# Minibinder interface with a bacterial antibiotic biosynthesis monooxygenase

The target is a bacterial antibiotic biosynthesis monooxygenase.

Target sequence: MEREVIAIWKVRASETERVLGLLPALAAQTRGEEGNIFYSVYRSETDPNEFILHECYADEHAADAHRKSDHYQNIVVAEIIPHLESRTVTVVKKLL

Starting binder sequence: MTPSLRLVDEVVYESRDDEPEEIIGALERMIRSFKNSNENTQEDRDAIEYMRSLIREVEKLLQ

Here is the predicted structure of the unmutated complex.
């Protein structure tokens, strides 16, 4: 069963530009994963410190492989998460 | 619990089935990121100390 996720990152204002600079490499490497179906990153037009990620993986194993990947661990875990004000991750199912 | 501590707990929870060495590596990388930050808040220092205590606990699993 596909694993589809919407994540919302509210970044500390002082770190937002640095985090923004990390997103191209993160997205490119995530899209290179065998099990990644898509990976889209949006920036809120009303809060410049807020990013929305819409991701889909082939199955639970592929989603776990993404979390364990070098790019996730070295970029998301190491360089992004410490500088967030908040983080939500929602597993979703497309209804319409 | 502070936002920084909550975020560390989330990473640990997401990594709960990982090998101990992988968990330690993630915590060490986050510590380095906090230390390299220009903010240097008390919240960040508290998060670093918390992560160090977690590393010590995980290291016991390797003994």
């Amino acid at each position: 069963m596909e694993r589809e996720v919407i994540a919302i990152w509210k970044v500390r204002a002082s770190e937002t530009e640095r985090v923004l600079g990390l997103l191209p490499a993160l997205a490119a490497q995530t899209r290179g994963e065998e099990g990644n179906i898509f990976y889209s990153v949006y920036r809120s037009e009303t809060d410049p410190n807020e990013f929305i990620l819409h991701e889909c993986y082939a199955d639970e194993h592929a989603a776990d492989a993404h979390r364990k990947s070098d790019h996730y661990q070295n970029i998301v875990v190491a360089e992004i998460i410490p500088h967030l004000e908040s983080r939500t991750v929602t597993v979703v199912k497309k209804l319409l | 619990m502070t936002p920084s501590l909550r975020l560390v707990d989330e990473v640990v929870y997401e990594s709960r089935d990982d090998e101990p060495e992988e968990i330690i590596g993630a915590l060490e990388r986050m510590i380095r990121s906090f230390k390299n930050s220009n903010e240097n808040t008390q919240e960040d220092r508290d998060a670093i100390e918390y992560m160090r205590s977690l590393i010590r606990e995980v290291e016991k699993l390797l003994q």

All structures and binding outcomes described here are computed predictions, not measurements.

## Helix 1 and the binder's loops

The first design carries the binder replacement p.Glu14Asp and comes out far behind the starting sequence in the prediction. Glu14, on helix 1, forms a salt bridge with target Arg87 and a backbone hydrogen bond with target Arg67. Aspartate keeps the charge but is one methylene shorter, so reach may be the problem, although the variant cannot be placed reliably on the target. The starting sequence remains the parent, the best design so far and the basis for the next.

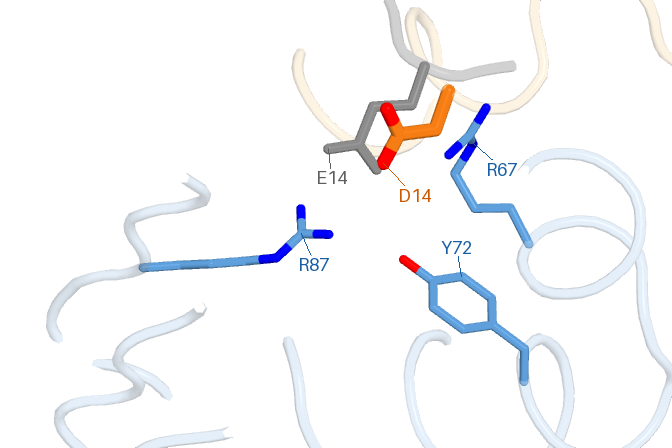
The p.Glu14Asp site, with the old side chain in gray, the new one in orange and target Arg67, Tyr72 and Arg87 in blue. Throughout, dashed lines are the polar contacts of just the one model drawn; the text follows the consensus of the predictions, so the two can differ.

With p.Asp18Glu and p.Glu39Lys together, predicted affinity decreases sharply. Both are loop positions: Asp18 pairs with target Arg67 and Lys68, while Glu39 pairs with target Arg12, hydrogen bonds to target Ser14 and lies near the like charge of target Glu15. The variant has no dependable binding mode. Lysine could be repelled by Arg12, but this design cannot separate the two replacements.

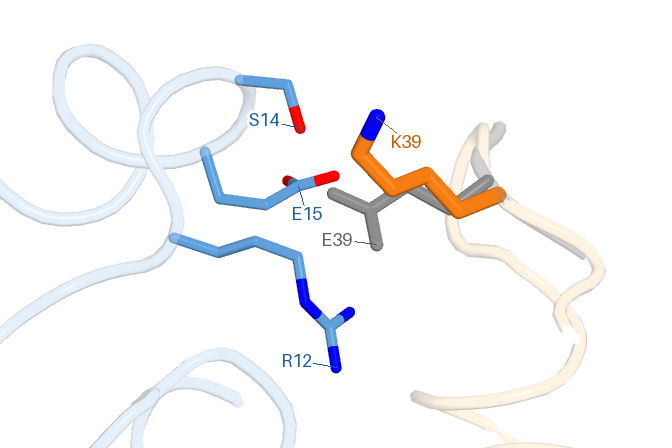
The p.Glu39Lys replacement beside target Arg12, Ser14 and Glu15.

The replacement p.Leu7Phe also puts the design far behind in the prediction. In the parent, Leu7 on helix 1 rests against target Leu84 and Arg87. A rigid aromatic ring may not fit where the smaller, branched leucine does, though the modelled complex is too uncertain to show this.

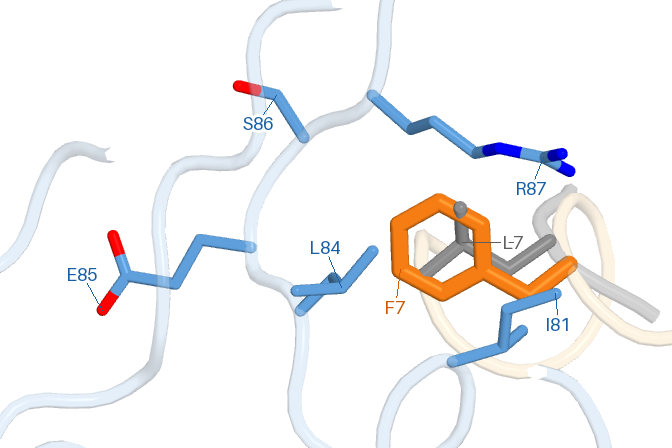
Target Ile81, Leu84, Glu85, Ser86 and Arg87 around p.Leu7Phe.

Combining p.Glu10Gln with p.Asn38Lys increases predicted affinity greatly. On helix 1, the salt bridge from Glu10 to target Arg87 gives way to hydrogen bonds from Gln10 to that arginine's side chain and backbone. An amide can both donate and accept hydrogen bonds, which may suit this target strand better than a carboxylate. Loop position 38 has no persistent target contact before or after, but its share of the gain cannot be excluded. Elsewhere, binder Leu7 gains packing with target Ile81 and binder Arg29 with target Gln73, while binder Asp18 comes near the like charge of target Asp64. This design becomes the parent.

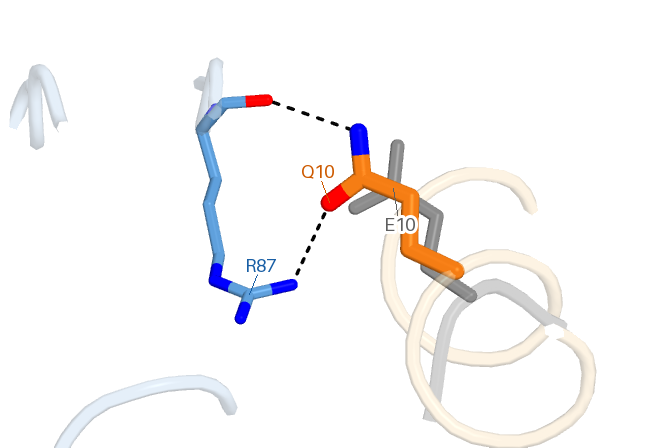
The p.Glu10Gln replacement next to target Arg87.

## Helix 2 and the surrounding positions

A design with p.Arg29Asn comes out far behind this parent in the prediction. Arg29, on helix 2, hydrogen bonds to target Gln73 and lies against both Gln73 and Ala78. Asn29 keeps only the Ala78 contact, which suggests that a short polar side chain cannot span this stretch of target helix.

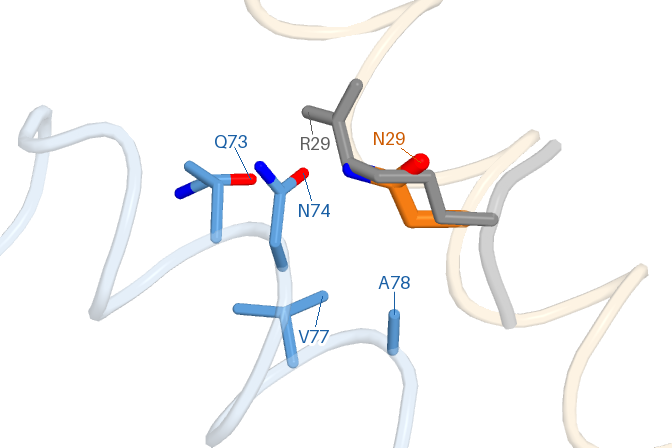
The p.Arg29Asn site with target Gln73, Asn74, Val77 and Ala78.

Predicted affinity decreases steeply with p.Glu39Asn. The parent's glutamate makes a salt bridge with target Arg12 and a hydrogen bond with target Ser14, whereas asparagine only grazes Arg12. Losing both charge and length probably loosens this loop's hold.

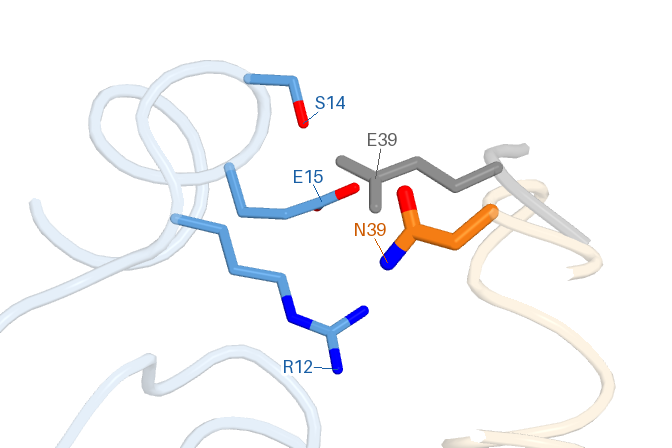
Target Arg12, Ser14 and Glu15 near p.Glu39Asn.

Introducing p.Met30Gln leaves the design far behind in the prediction. Met30 on helix 2 sits against target Val77 and Pro82, and no trustworthy arrangement emerges for the variant. Glutamine is similar in length, so the likely cost is a polar amide in nonpolar surroundings.

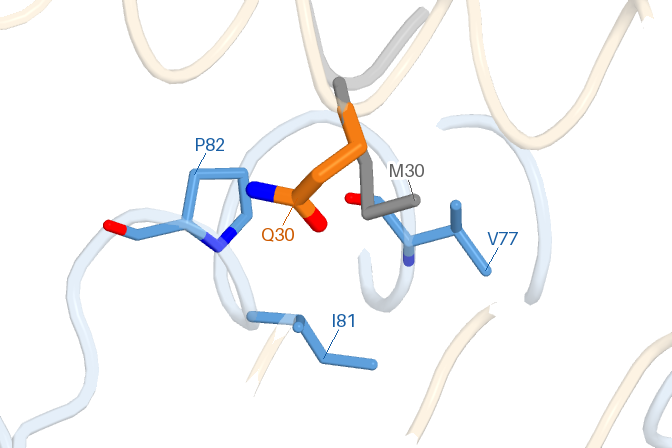
The p.Met30Gln variant laid onto the parent's pose, with target Val77, Ile81 and Pro82.

The pair p.Val11Phe and p.Glu22His brings a large decrease in predicted affinity. In the parent, Val11 on helix 1 meets target Ile81, and Glu22 on helix 2 only brushes target Lys68. Crowding by the phenylalanine ring is plausible, but the variant's placement is uncertain and the histidine may contribute.

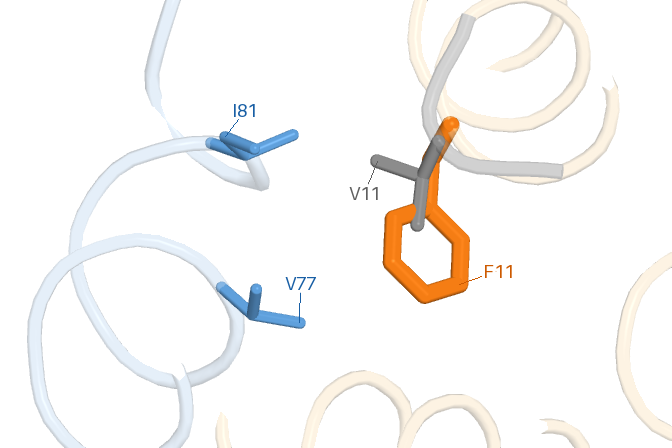
The p.Val11Phe replacement with target Val77 and Ile81.

With p.Met51Ala, the design comes out ahead in the prediction. Neither residue at this helix 3 position makes lasting contact with the target, and binder Met30 loses its packing against target Val77. The contacts do not explain the gain; the smaller side chain might let the binder's helices settle differently. Ala51 is carried forward with Gln10 and Lys38.

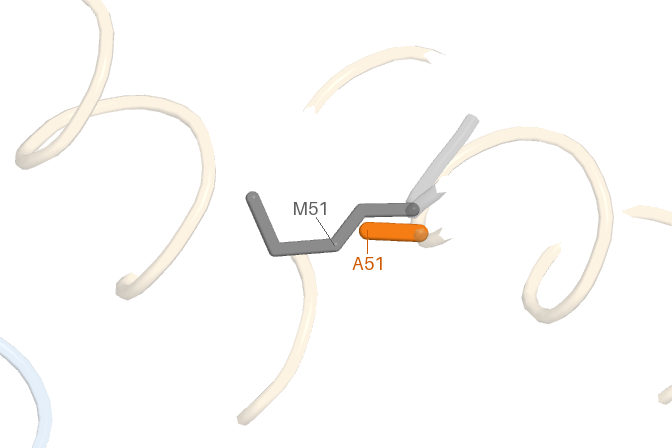
The p.Met51Ala site, with no target residue close enough to draw.

## The Arg67 and Arg87 region of the target and its flanks

On this parent, p.Glu14Phe decreases predicted affinity greatly. Glu14 still has its salt bridge to target Arg87 and its backbone hydrogen bond with target Arg67. Phenylalanine offers no negative charge to these basic residues, which may be why the variant finds no well-defined position.

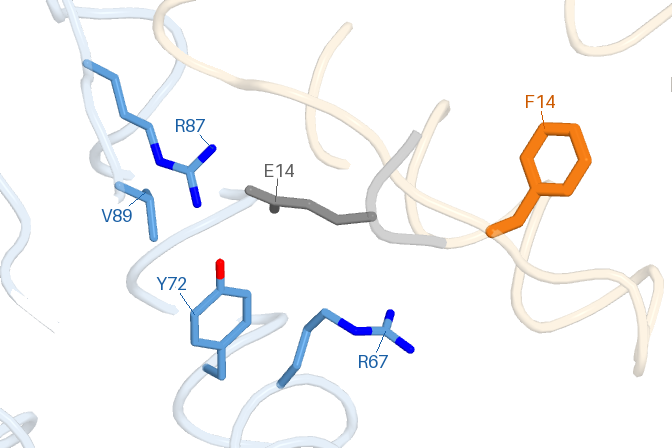
The p.Glu14Phe variant laid onto the parent's pose, with target Arg67, Tyr72, Arg87 and Val89.

At the same position, p.Glu14Ser comes out far behind in the prediction, again without a reliable complex. Serine is small and polar but cannot replace the salt bridge to target Arg87. Bulk alone is therefore unlikely to explain the losses here.

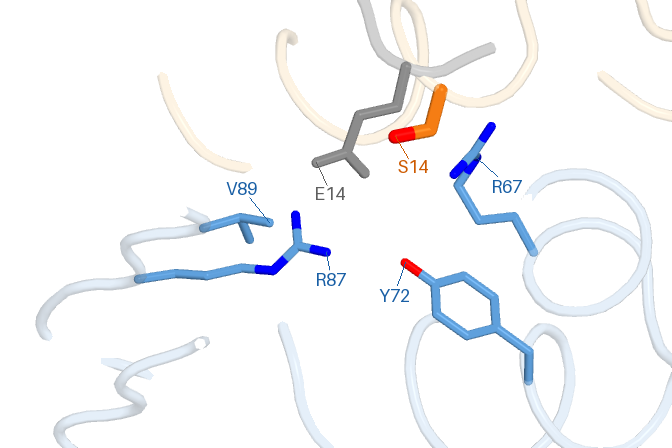
The p.Glu14Ser site among target Arg67, Tyr72, Arg87 and Val89.

Made alone, p.Asp18Glu causes a steep decrease in predicted affinity. Asp18 forms salt bridges with target Arg67 and Lys68 despite the nearby target Asp64, while Glu18 merely leans on Lys68. Binder Glu14 also trades its backbone hydrogen bond with Arg67 for a hydrogen bond to target Tyr72. Since the charge is unchanged, the extra methylene appears to put the carboxylate out of register.

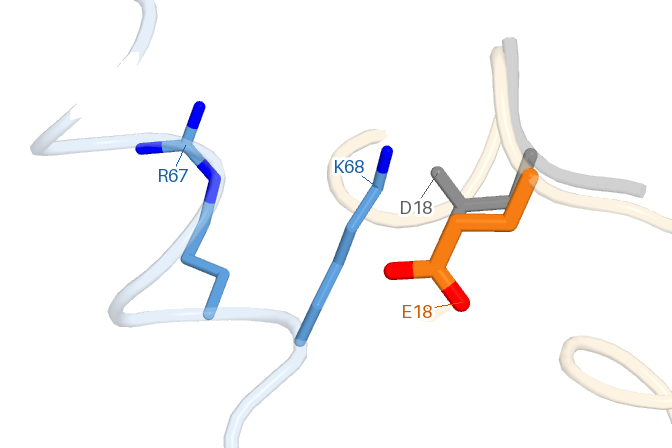
The p.Asp18Glu replacement beside target Arg67 and Lys68.

The design combining p.Leu7Trp and p.Lys38His falls far behind in the prediction. Leu7 nestles among target Ile81, Leu84 and Arg87, whereas Lys38 has only glancing contact with target Ser14 and Glu15. The variant's contacts cannot be read with confidence. The result agrees with a size limit at position 7, as phenylalanine suggests, but does not isolate tryptophan's effect.

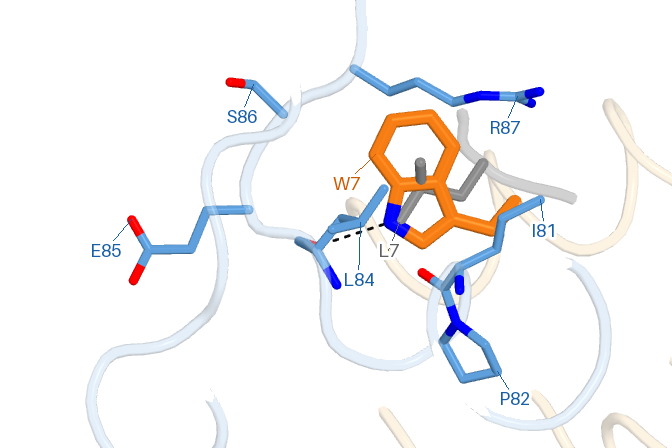
Target Ile81, Pro82, Leu84, Glu85, Ser86 and Arg87 around p.Leu7Trp.

When p.Glu14Asp is made on the current parent, predicted affinity decreases, though less severely than on the starting sequence. Asp14 keeps the salt bridge to target Arg87 and the backbone hydrogen bond with target Arg67, and binder Lys38 gains a hydrogen bond to the backbone of target Ser14. The shorter acid may make the same interactions with poorer geometry. The cost of a replacement evidently depends on the rest of the binder.

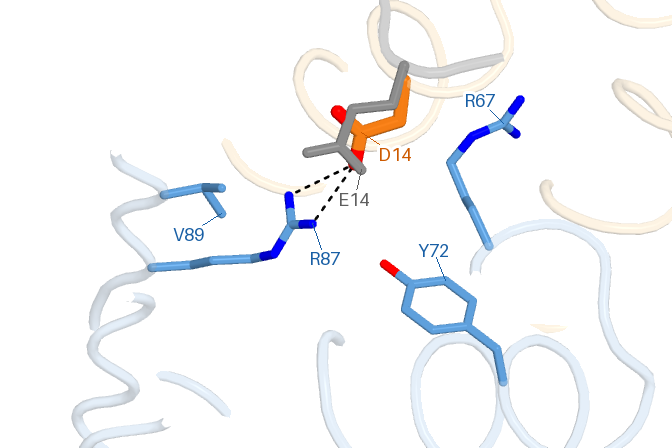
The p.Glu14Asp site with target Arg67, Tyr72, Arg87 and Val89.

The replacement p.Arg29Thr comes out far behind in the prediction. Threonine contacts target Val77 and Ala78 but loses arginine's hydrogen bond and packing with target Gln73. Added packing between binder Gln10 and target Arg87 does not compensate. As with asparagine, failure to reach Gln73 is the likely cause.

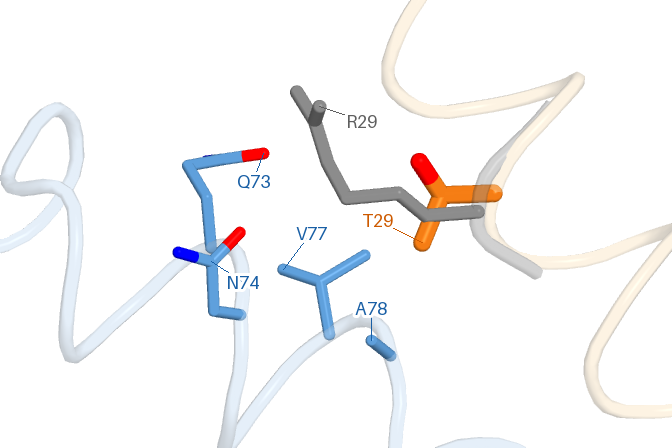
The p.Arg29Thr replacement facing target Gln73, Asn74, Val77 and Ala78.

Together, p.Glu14Arg and p.Ser15Lys decrease predicted affinity sharply. In the parent, Glu14 engages target Arg67 and Arg87, and its helix 1 neighbour Ser15 hydrogen bonds to Arg67. No convincing complex is modelled for the variant. Positive side chains facing these arginines are probably repelled, although the effect of each replacement is unresolved.

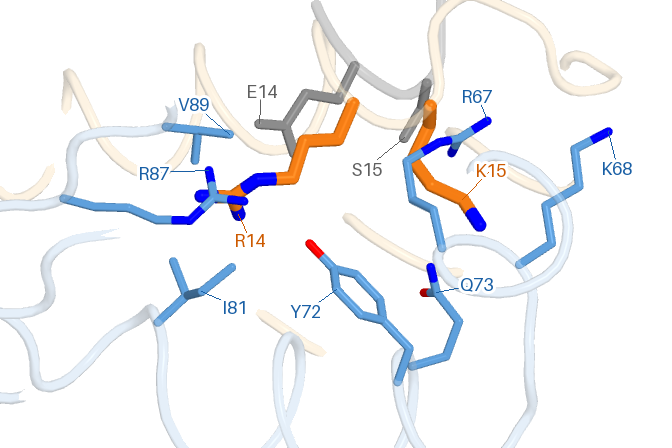
The p.Glu14Arg and p.Ser15Lys variant laid onto the parent's pose, with target Arg67, Lys68, Tyr72, Gln73, Ile81, Arg87 and Val89.

## The target's Pro82 loop and binder helix 3

With p.Ser37Lys, the design lands far behind in the prediction. Ser37, in a binder loop, hydrogen bonds to target Arg12. Lysine instead brings a positive charge near that arginine, hydrogen bonds to the backbone of target Pro82 and lies against Pro82 and His83. New contacts appear elsewhere, including a salt bridge from binder Glu22 to target Lys68, but binder Ser4, Val11 and Glu14 lose their links to target Arg12, Ile81 and Arg67, respectively. Repulsion may shift the binder at the expense of helix 1.

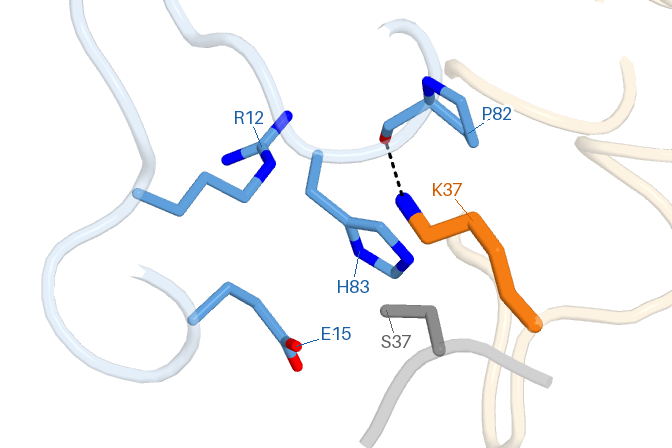
The p.Ser37Lys site with target Arg12, Glu15, Pro82 and His83.

Predicted affinity is essentially unchanged by p.Lys60Arg. This helix 3 position keeps its charge and has no stable target contact with either side chain, so a neutral result is reasonable. The parent retains Lys60.

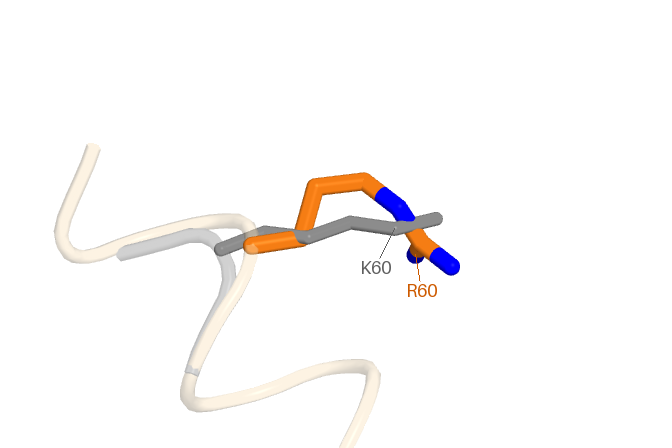
The p.Lys60Arg site, with no target residue near enough to show.

The design carrying p.Ser33Gly comes out ahead in the prediction. Ser33, on helix 2, hydrogen bonds to target His83 and the backbone of target Ala78, and touches target Pro82. Gly33 makes just a backbone hydrogen bond with His83. Binder Glu39 gains packing against target Ser14, while binder Met30 loses contact with Pro82. Removing the side chain may let the helix sit more comfortably against the target loop, though the contacts alone do not explain the gain. Gly33 is kept.

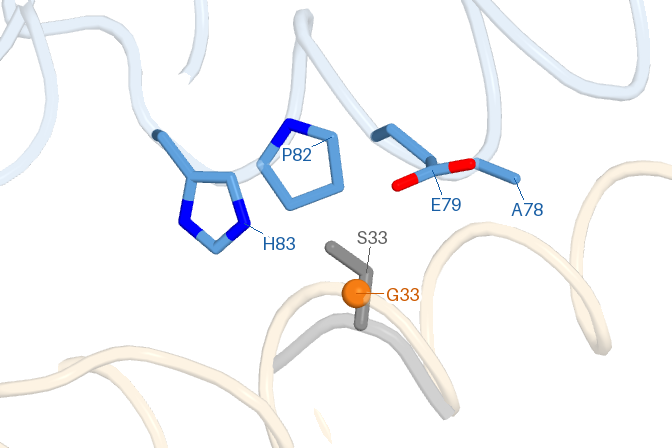
The p.Ser33Gly replacement beside target Ala78, Glu79, Pro82 and His83.

## The whole interface

The best design overall carries p.Glu10Gln, p.Ser33Gly, p.Asn38Lys and p.Met51Ala. It comes out far ahead of the starting sequence in the prediction, with a confidently modelled interface.

Its sequence: MTPSLRLVDQVVYESRDDEPEEIIGALERMIRGFKNSKENTQEDRDAIEYARSLIREVEKLLQ

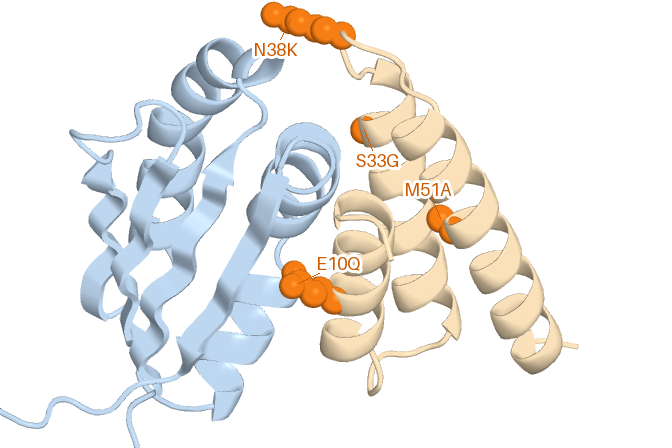
The whole final complex, with the target in pale blue, the binder in pale orange and the side chains that differ from the start as orange spheres.

On binder helix 1, the predictions favor moderately sized aliphatic residues, Leu7 and Val11, against the target patch around Ile81 and Leu84. They favor Gln10, tested only alongside Lys38, for hydrogen bonding to target Arg87. The target's basic Arg67, Lys68 and Arg87 are best met by acids of particular lengths: glutamate at binder position 14 and aspartate at 18.

Further along the binder, they favor a long Arg29 that reaches target Gln73, methionine over glutamine at 30, glycine at 33 beside target His83, and alanine at 51 away from the interface. Binder Ser4 and Asp44 hold target Arg12 but are never varied. Glutamate is preferred at binder position 39, although in the best design it only rests against target Ser14.

The predictions disfavor designs with aromatic residues at binder positions 7, 11 or 14, short side chains at 29, or positive charges at 14, 15, 37 or 39. For position 11, and for positive charge at 14, 15 and 39, that evidence comes only from paired replacements.